The target is a CAP domain-containing protein from Vannielia.

Target sequence: MKHLPLALAALILASTATAQAPHHRAAPEGMALQPVASDLAAEFGAQLNAYRKSKGRSPLTVAPGLERAAADHADDMAKKGYFSHKGRDGSTPEVRINRRGCSGRTAENIAGGYPSVSAVMKGWRKSKLHNENLLQSEVRYFGIAKVGDKWVLNLASNC

Starting minibinder sequence: MAKLTFEEYMEQETSELLQRLSKLYGINWPKLFKKNPEKLDKMTDEEFNKFEYEEMMKEVEEKEK

Modelled complex:
Amino acid sequence: MKHLPLALAALILASTATAQAPHHRAAPEGMALQPVASDLAAEFGAQLNAYRKSKGRSPLTVAPGLERAAADHADDMAKKGYFSHKGRDGSTPEVRINRRGCSGRTAENIAGGYPSVSAVMKGWRKSKLHNENLLQSEVRYFGIAKVGDKWVLNLASNC
Amino acid sequence: MAKLTFEEYMEQETSELLQRLSKLYGINWPKLFKKNPEKLDKMTDEEFNKFEYEEMMKEVEEKEK
């Protein structure tokens, strides 16, 4: 009775795109700064770039467009209760990044449940595909967001 | 059913596994990990992965009682 099924290959726990207002950016404050404070970007960027330097990669620069794309998706996942690279509007990471003015080589990492930048970085380094994105040589910019327990990292070569 | 070993855990996508277990068992991972925030930040990657696995398995076993 203490065994877990290991064979759950597809982890995407879909919710249906049924009832909802499509967005979470309609926050009541309107004029408020995004909840992804510059402190998060600075803390994450410092750890990301230290790691990239340790692996011989160039540092990445935060881009406001990528922060906004990351915040949009993190908010969507947190408020609509799902965990997927595919947005409820059908968007891919590249589409969301392009909507915010960035382009070229793009990538995304997502995570849930980590309490700190150090913890999410450790989780992403553990995963081969996420780690490859952290060390992507063709990207120059990043944006990071956390809404609720959801983390989104977006990467792009052009902003 | 076979128990998830540490080696099997290391091969899985951790965020997806934790999200699935949270839904199945009602486990609140952010609160659980928050108990020792300074300890988490001081761990090496290897120490963190082992700690995370052990906490995950403790919570799953407790919920299955």

Every verdict on binding here is computed from predicted structures, with nothing measured.

## Mutant 1

We begin with Phe33Met + Leu40Ile, which comes out ahead of the starting design in the prediction and becomes our incumbent, the best design so far. Both mutations lie in binder helix 3. Met33 rests against target Pro115, as the phenylalanine did, while Ile40 keeps light contact with target Pro115 and Lys122 and also brushes Ala119.

Nearby, target Lys126 trades binder Tyr9 and Gln12 for a hydrogen bond with Asn49 and a salt bridge with Glu52. The pair may help seat binder helix 4, though we cannot credit either mutation alone.

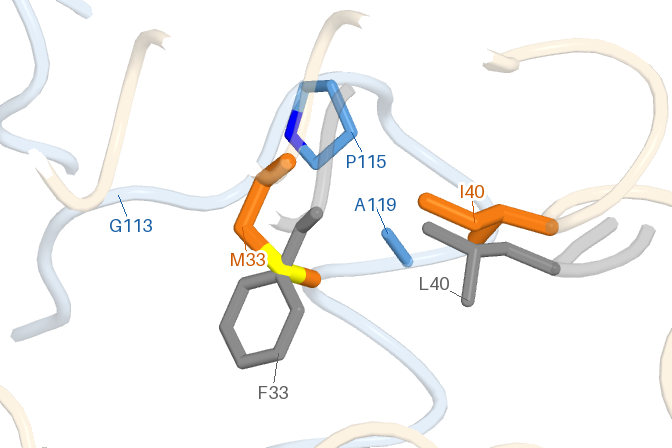
Phe33Met + Leu40Ile, with old side chains in gray, new ones in orange, and target Gly113, Pro115 and Ala119 in blue. The close-ups each come from a single predicted structure, whose polar contacts are dashed; only those that persist from model to model count as bonds in the text.

## Mutant 2

Tyr25Pro + Phe48Trp comes out far behind the incumbent in the prediction. Binder Tyr25 lay against target Leu4, and Phe48, in helix 4, nestled among target Tyr114, Ala119 and Lys122. The mutant cannot be placed reliably, so we can only infer causes: proline may disrupt helix 2, and tryptophan may be too bulky.

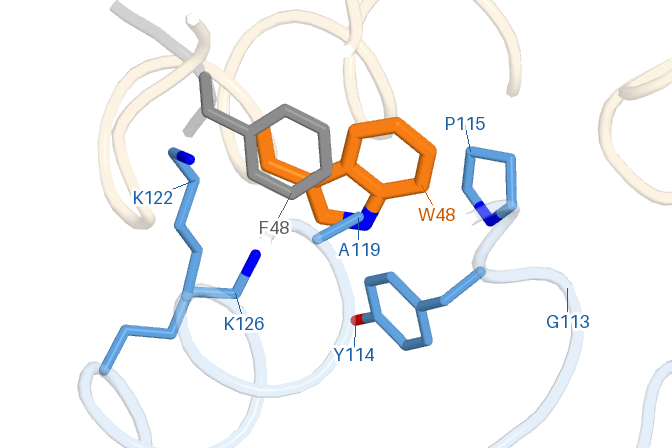
Phe48Trp, laid onto the earlier design's pose, near target Tyr114, Ala119 and Lys122.

## Mutant 3

With Lys3Gln + Phe48Leu, the design lands far behind in the prediction. Binder Lys3, in the opening loop, only grazed target His3. Leucine keeps position 48 hydrophobic but removes the aromatic ring beside target Tyr114. That seems the likelier cost, although no dependable complex emerges to show it.

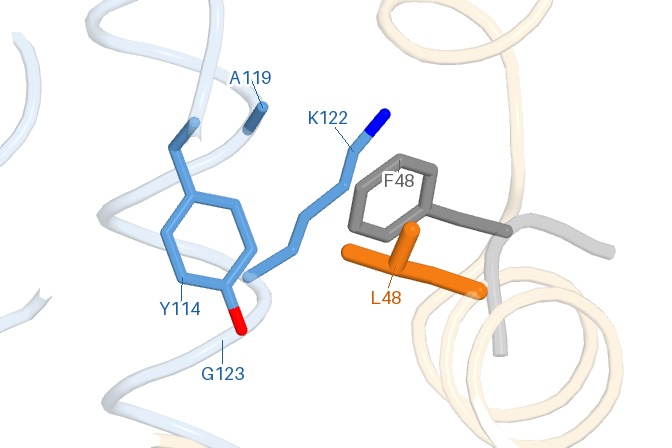
Phe48Leu among target Tyr114, Ala119, Lys122 and Gly123.

## Mutant 4

Next is Leu21Gly + Ile40Leu, which comes out behind in the prediction. Binder Leu21 hardly met target Leu4, but glycine could loosen helix 2 regardless. The other mutation restores the original leucine near target Pro115 and Ala119. The new arrangement is uncertain, and either change could contribute.

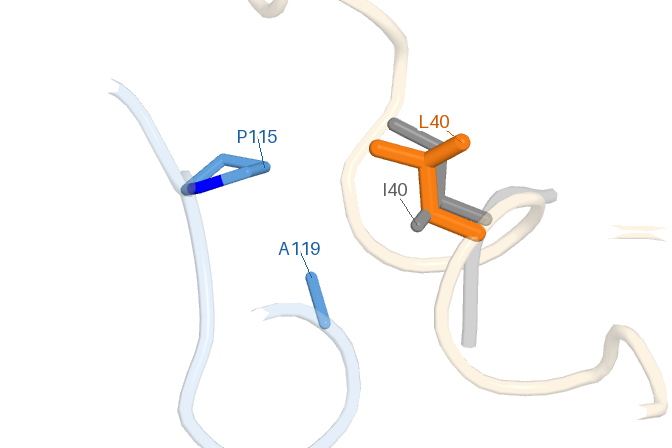
Ile40Leu beside target Pro115 and Ala119.

## Mutant 5

The prediction puts Glu16Lys + Leu17Ala behind the incumbent. In binder helix 2, Glu16 leaned on target Phe83, while Leu17 had no consistent target partner. We have no trustworthy new contacts, but reversing a charge at the interface or trimming a leucine that might support the fold could each be costly.

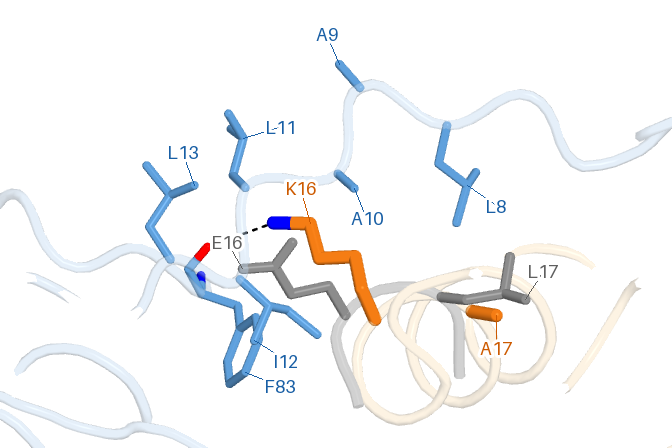
Glu16Lys + Leu17Ala with target Leu8 through Leu13 and Phe83.

## Mutant 6

Glu13Gln + Phe48Leu falls far behind in the prediction. Binder Glu13, in a loop, hydrogen-bonded to target Ser127, which glutamine could in principle also do. The mutant's placement is unresolved. Leu48 has now fared badly with two different companions, suggesting that the ring against target Tyr114 matters.

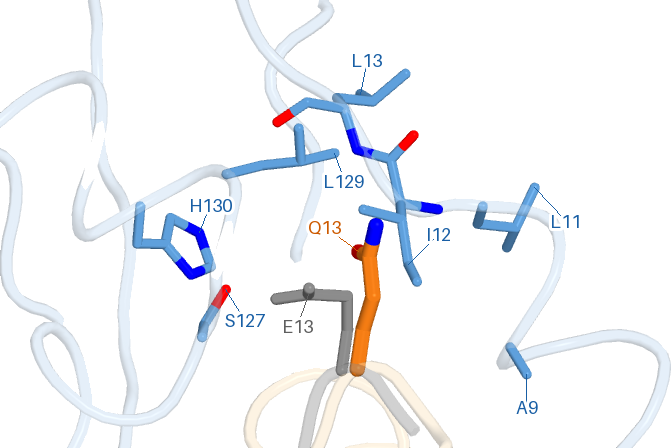
Glu13Gln, superimposed on the earlier design's pose, near target Ser127, Leu129 and His130.

## Mutant 7

Now take Glu13Asp + Leu17Val, which comes out behind in the prediction. Aspartate keeps the charge but may be too short to reach target Ser127. Valine suits a helix less well than leucine, so it could matter even at a position without steady target contact. Lacking a reliable complex, we cannot choose between these ideas.

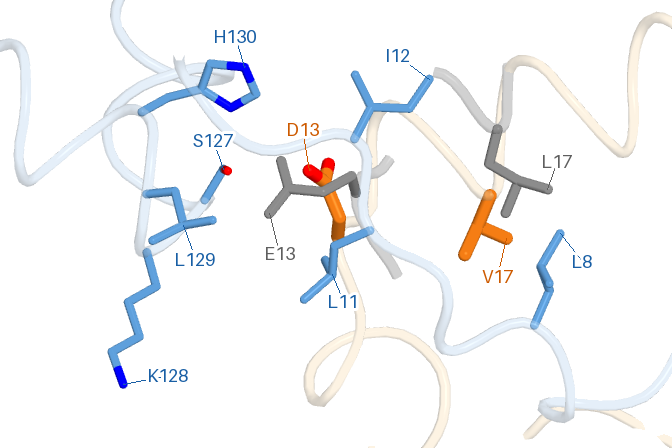
Glu13Asp + Leu17Val with target Leu11, Ile12, Ser127 and His130.

## Mutant 8

Gln19Ala + Lys34Leu also ends up behind in the prediction. From binder helix 2, Gln19 lay against target Phe83 and Gly112 and hydrogen-bonded to the Gly112 backbone and to Asp149. Binder Lys34, in helix 3, merely skimmed target Pro115. Losing the glutamine's amide is the more obvious suspect, though where this mutant sits is unclear.

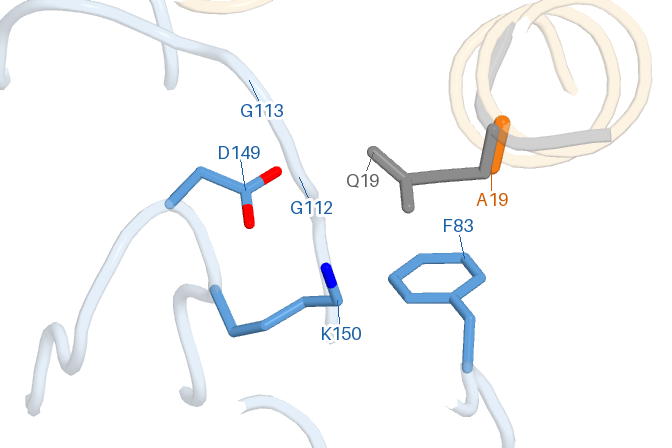
Gln19Ala, laid onto the earlier design's pose, near target Phe83, Gly112 and Asp149.

## Mutant 9

In the prediction, Leu21His + Phe48Ala comes out far behind. Histidine puts a polar ring where binder helix 2 lightly touched target Leu4. Alanine removes most of the side chain that filled the space among target Tyr114, Ala119 and Lys122. No convincing complex forms, plausibly because that packing is gone.

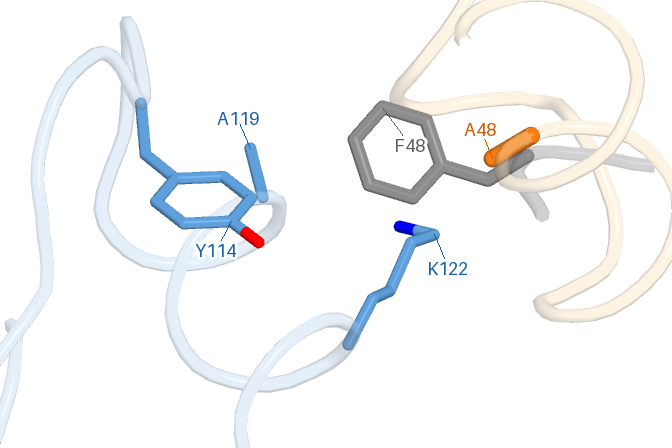
Phe48Ala, overlaid on the earlier design's pose, with target Tyr114, Ala119 and Lys122.

## Mutant 10

Glu16Met + Asp41Met leaves the design far behind in the prediction. Binder Glu16 rested on target Phe83, while Asp41, in helix 3, hydrogen-bonded to target Ser116 and touched Ser118. The new contacts are unknown, but methionine seems a poor substitute for a carboxylate beside those hydroxyl groups.

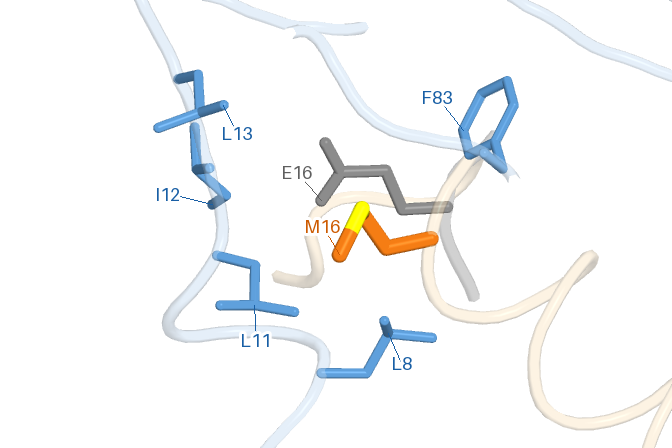
Glu16Met, laid onto the earlier design's pose, near target Leu11, Ile12 and Phe83.

## Mutant 11

Ala2Gly + Ser15Asn comes out far ahead in the prediction and is our new incumbent. Binder position 2, in the opening loop, only grazes the target's N-terminal stretch before and after. In helix 2, Ser15 simply touched target Tyr114. Asn15 fits against target Ala111 and Tyr114 and hydrogen-bonds to both Tyr114 and the Gly112 backbone.

An amide can donate and accept hydrogen bonds, which makes asparagine the likelier source of the gain. But the binder also shifts, taking its Tyr25 off target Leu4, and neither mutation is tested alone.

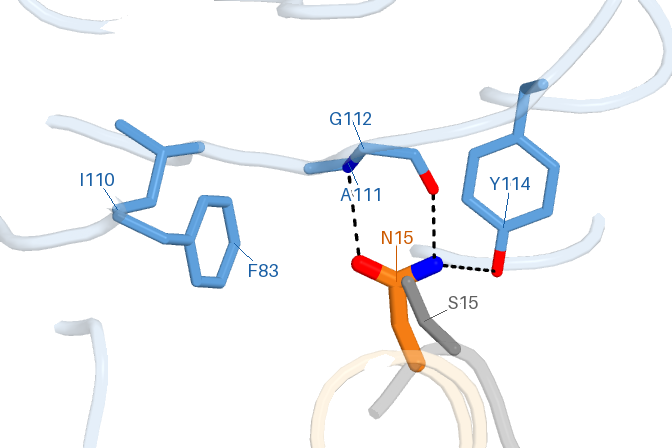
Ser15Asn beside target Phe83, Ala111, Gly112 and Tyr114.

## Mutant 12

Against this incumbent, Leu4Ile + Phe48Trp comes out far behind in the prediction. Binder loop position 4 loses its contact with target Ile12. Trp48 keeps target Lys122 but lets go of Tyr114 and Ala119. The binder moves, bringing its Trp29 onto target Gly113 and Tyr114 while its Asp41 loses the hydrogen bond to target Ser116. Perhaps the larger ring cannot sit where phenylalanine did.

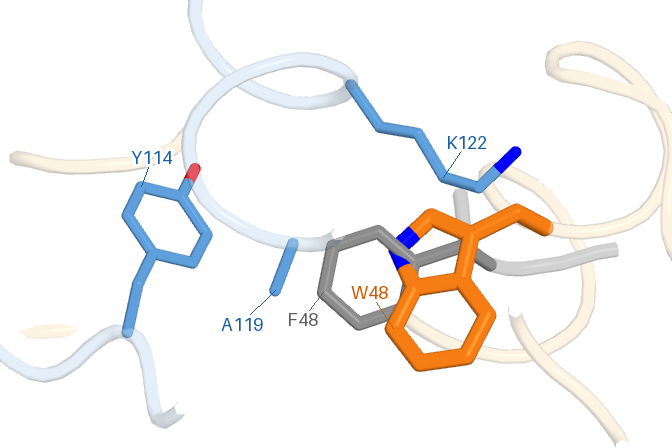
Phe48Trp with target Tyr114, Ala119 and Lys122.

## Mutant 13

The prediction places Pro30Leu + Pro37Val ahead, so we carry both forward. In binder helix 3, Leu30 keeps the proline's contacts with target Gly113 and Asp149 and adds Pro115. Val37 also reaches target Pro115, where Pro37 had no regular partner, and binder Trp29 settles onto target Gly113. Fuller nonpolar packing may explain the gain, and removing prolines may also steady the helix.

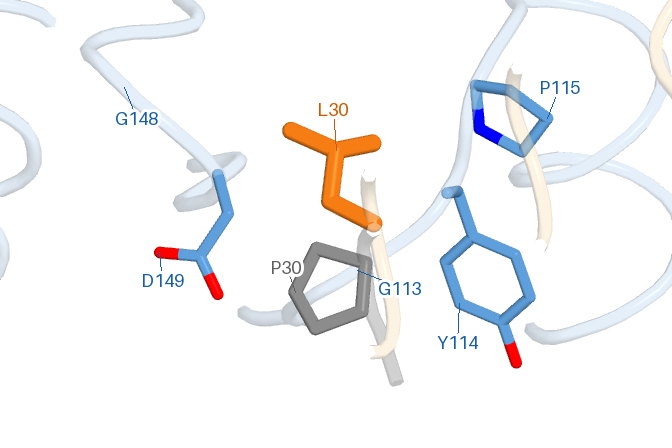
Pro30Leu near target Gly113, Pro115 and Asp149.

## Mutant 14

Asn15Met + Met43Trp comes out behind the new incumbent in the prediction. Binder Met15 keeps target Ala111 and Tyr114 and extends to Gly123 and Trp124, but gives up the asparagine's hydrogen bonds. In a binder loop, Trp43 turns a glancing contact with target Lys122 into a backbone hydrogen bond. Binder Phe48 meanwhile slips off target Ala119. The added contacts apparently do not repay these losses.

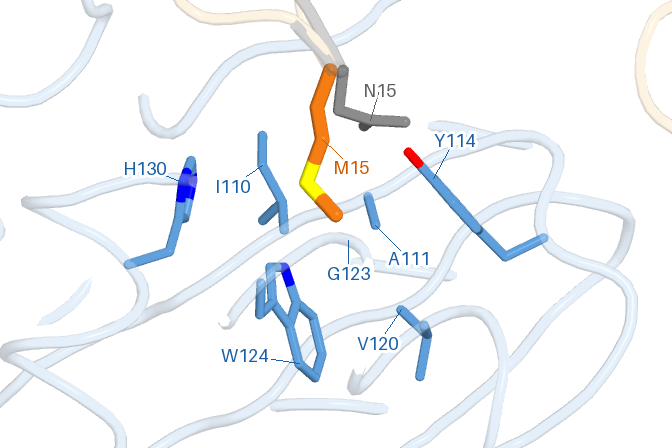
Asn15Met, with the old binder laid onto the new pose, near target Ala111, Tyr114, Gly123 and Trp124.

## Mutant 15

With Asn15Ser + Lys34Glu, we come out behind in the prediction. Binder Ser15 touches target Phe83 and lacks the asparagine's bonds to Gly112 and Tyr114. Binder Gln19 redirects its hydrogen bonding from target Gly112 to Asp149 and Lys150, and Phe48 again leaves target Ala119. Position 34 only brushes target Pro115 either way, so losing Asn15 is the likelier cause, though the charge reversal could contribute.

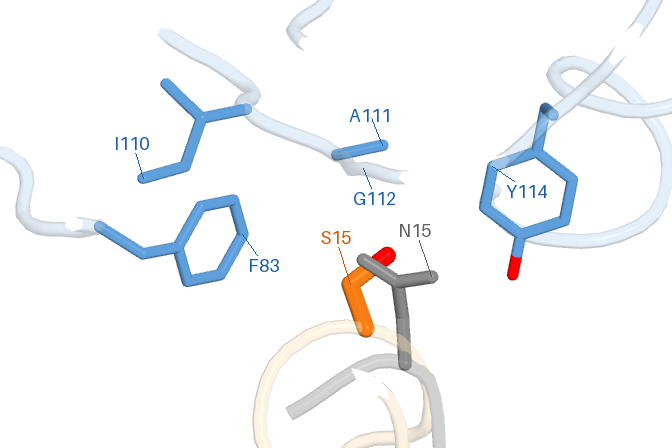
Asn15Ser beside target Phe83, Ala111, Gly112 and Tyr114.

## Mutant 16

Phe48Trp + Asn49Asp drops far behind in the prediction. In binder helix 4, Trp48 holds on to target Tyr114 and Lys122 but misses Ala119. Asp49 replaces the asparagine's hydrogen bond and packing at target Lys126 with a salt bridge, and binder Met10 parts from that lysine. These modest changes do not fully explain so large a drop, though it matches the earlier Trp48 mutants.

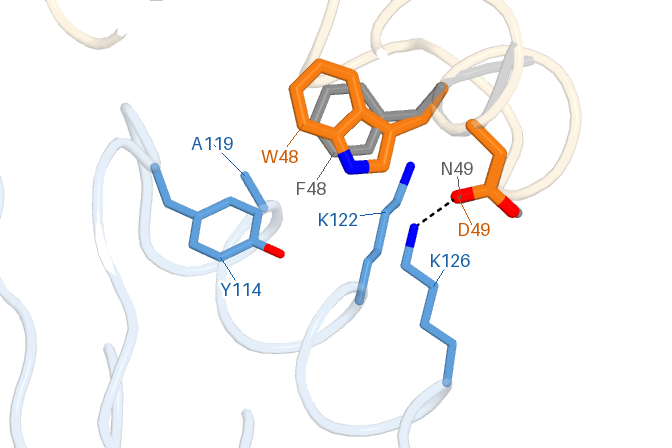
Phe48Trp + Asn49Asp, with the old binder laid onto the new pose, near target Tyr114, Ala119, Lys122 and Lys126.

## Mutant 17

For Met33Ile + Asp45Glu, the prediction has the design far behind. Binder Met33 lay on target Pro115, while Asp45, in helix 4, touched target Lys122 and formed a salt bridge with Arg125. Both swaps preserve the general chemistry, yet the mutant finds no reliable placement. Branching at 33 or extra length at 45 may spoil the fit.

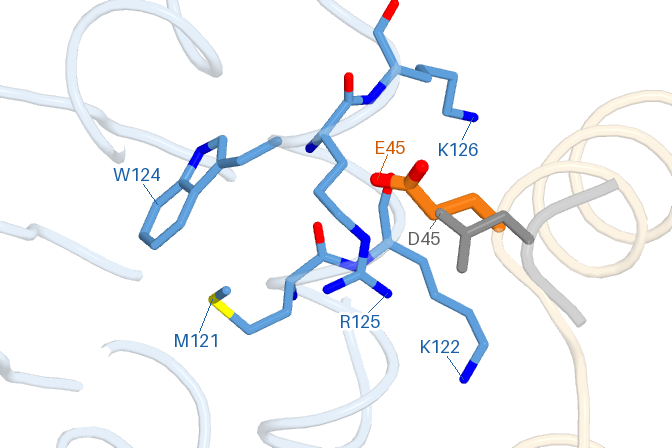
Asp45Glu, overlaid on the earlier design's pose, near target Lys122, Arg125 and Lys126.

## Mutant 18

Lys23Ala + Phe48Asn comes out behind in the prediction. In binder helix 2, Ala23 loses only a faint contact with target Gly81. Asn48 retains target Lys122 but abandons Tyr114 and Ala119, and binder Met10 and Asn49 no longer press against target Lys126. A small polar side chain probably cannot cover the surface that phenylalanine did.

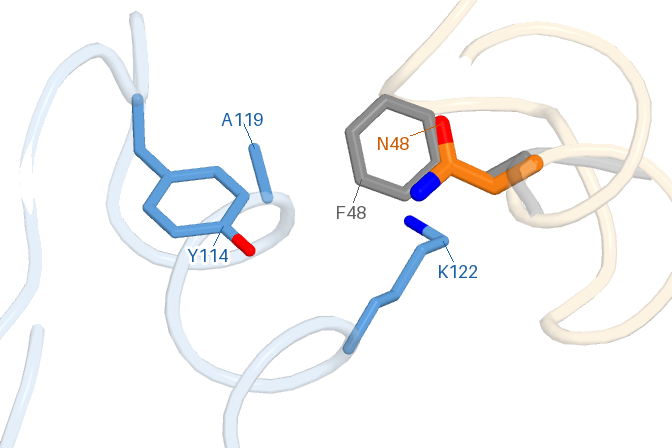
Phe48Asn with target Tyr114, Ala119 and Lys122.

## What this target wants

The best design overall is mutant 13, which comes out far ahead of the start in the prediction and has a confidently modelled interface. It carries Ala2Gly + Ser15Asn + Pro30Leu + Phe33Met + Pro37Val + Leu40Ile.

Final sequence: MGKLTFEEYMEQETNELLQRLSKLYGINWLKLMKKNVEKIDKMTDEEFNKFEYEEMMKEVEEKEK

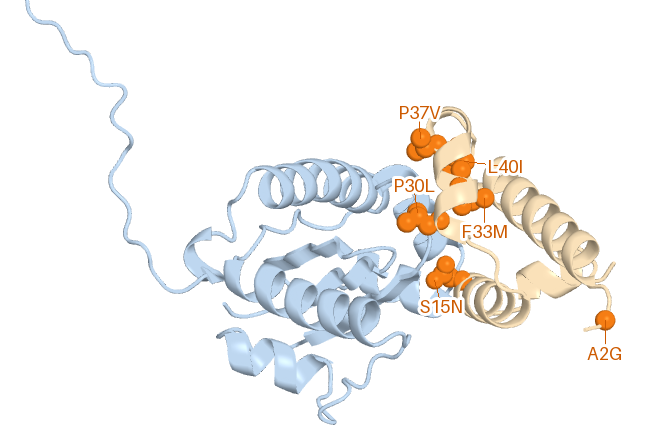
The whole final complex, with the target in pale blue, the binder in pale orange and the side chains that differ from the start as orange spheres.

Because the mutations always come in pairs, our lessons about single positions are inferences. The predictions most consistently favor phenylalanine at binder position 48, against target Tyr114, Ala119 and Lys122. They also favor amides along helix 2: Asn15 and Gln19 both hydrogen-bond to the target's Gly112 backbone, and Asn15 bonds to target Tyr114 too. Around target Pro115, they favor nonpolar side chains on helix 3, here Leu30, Met33 and Val37, with Ile40 close by.

Polar contacts complete the predicted interface. Binder Glu13 and Asp41 hydrogen-bond to target Ser127 and Ser116 respectively, binder Asp45 pairs with target Arg125, and binder Thr14, Asn49 and Glu52 surround target Lys126.

The predictions argue against larger, smaller or polar replacements for binder Phe48, against trading hydrogen-bonding side chains for hydrophobic ones at 15, 19 or 41, and against proline or glycine in helix 2. Even conservative swaps at 13, 33 and 45 appear in mutants that fall behind, so the predictions seem to favor matching a side chain's length and shape as well as its chemistry.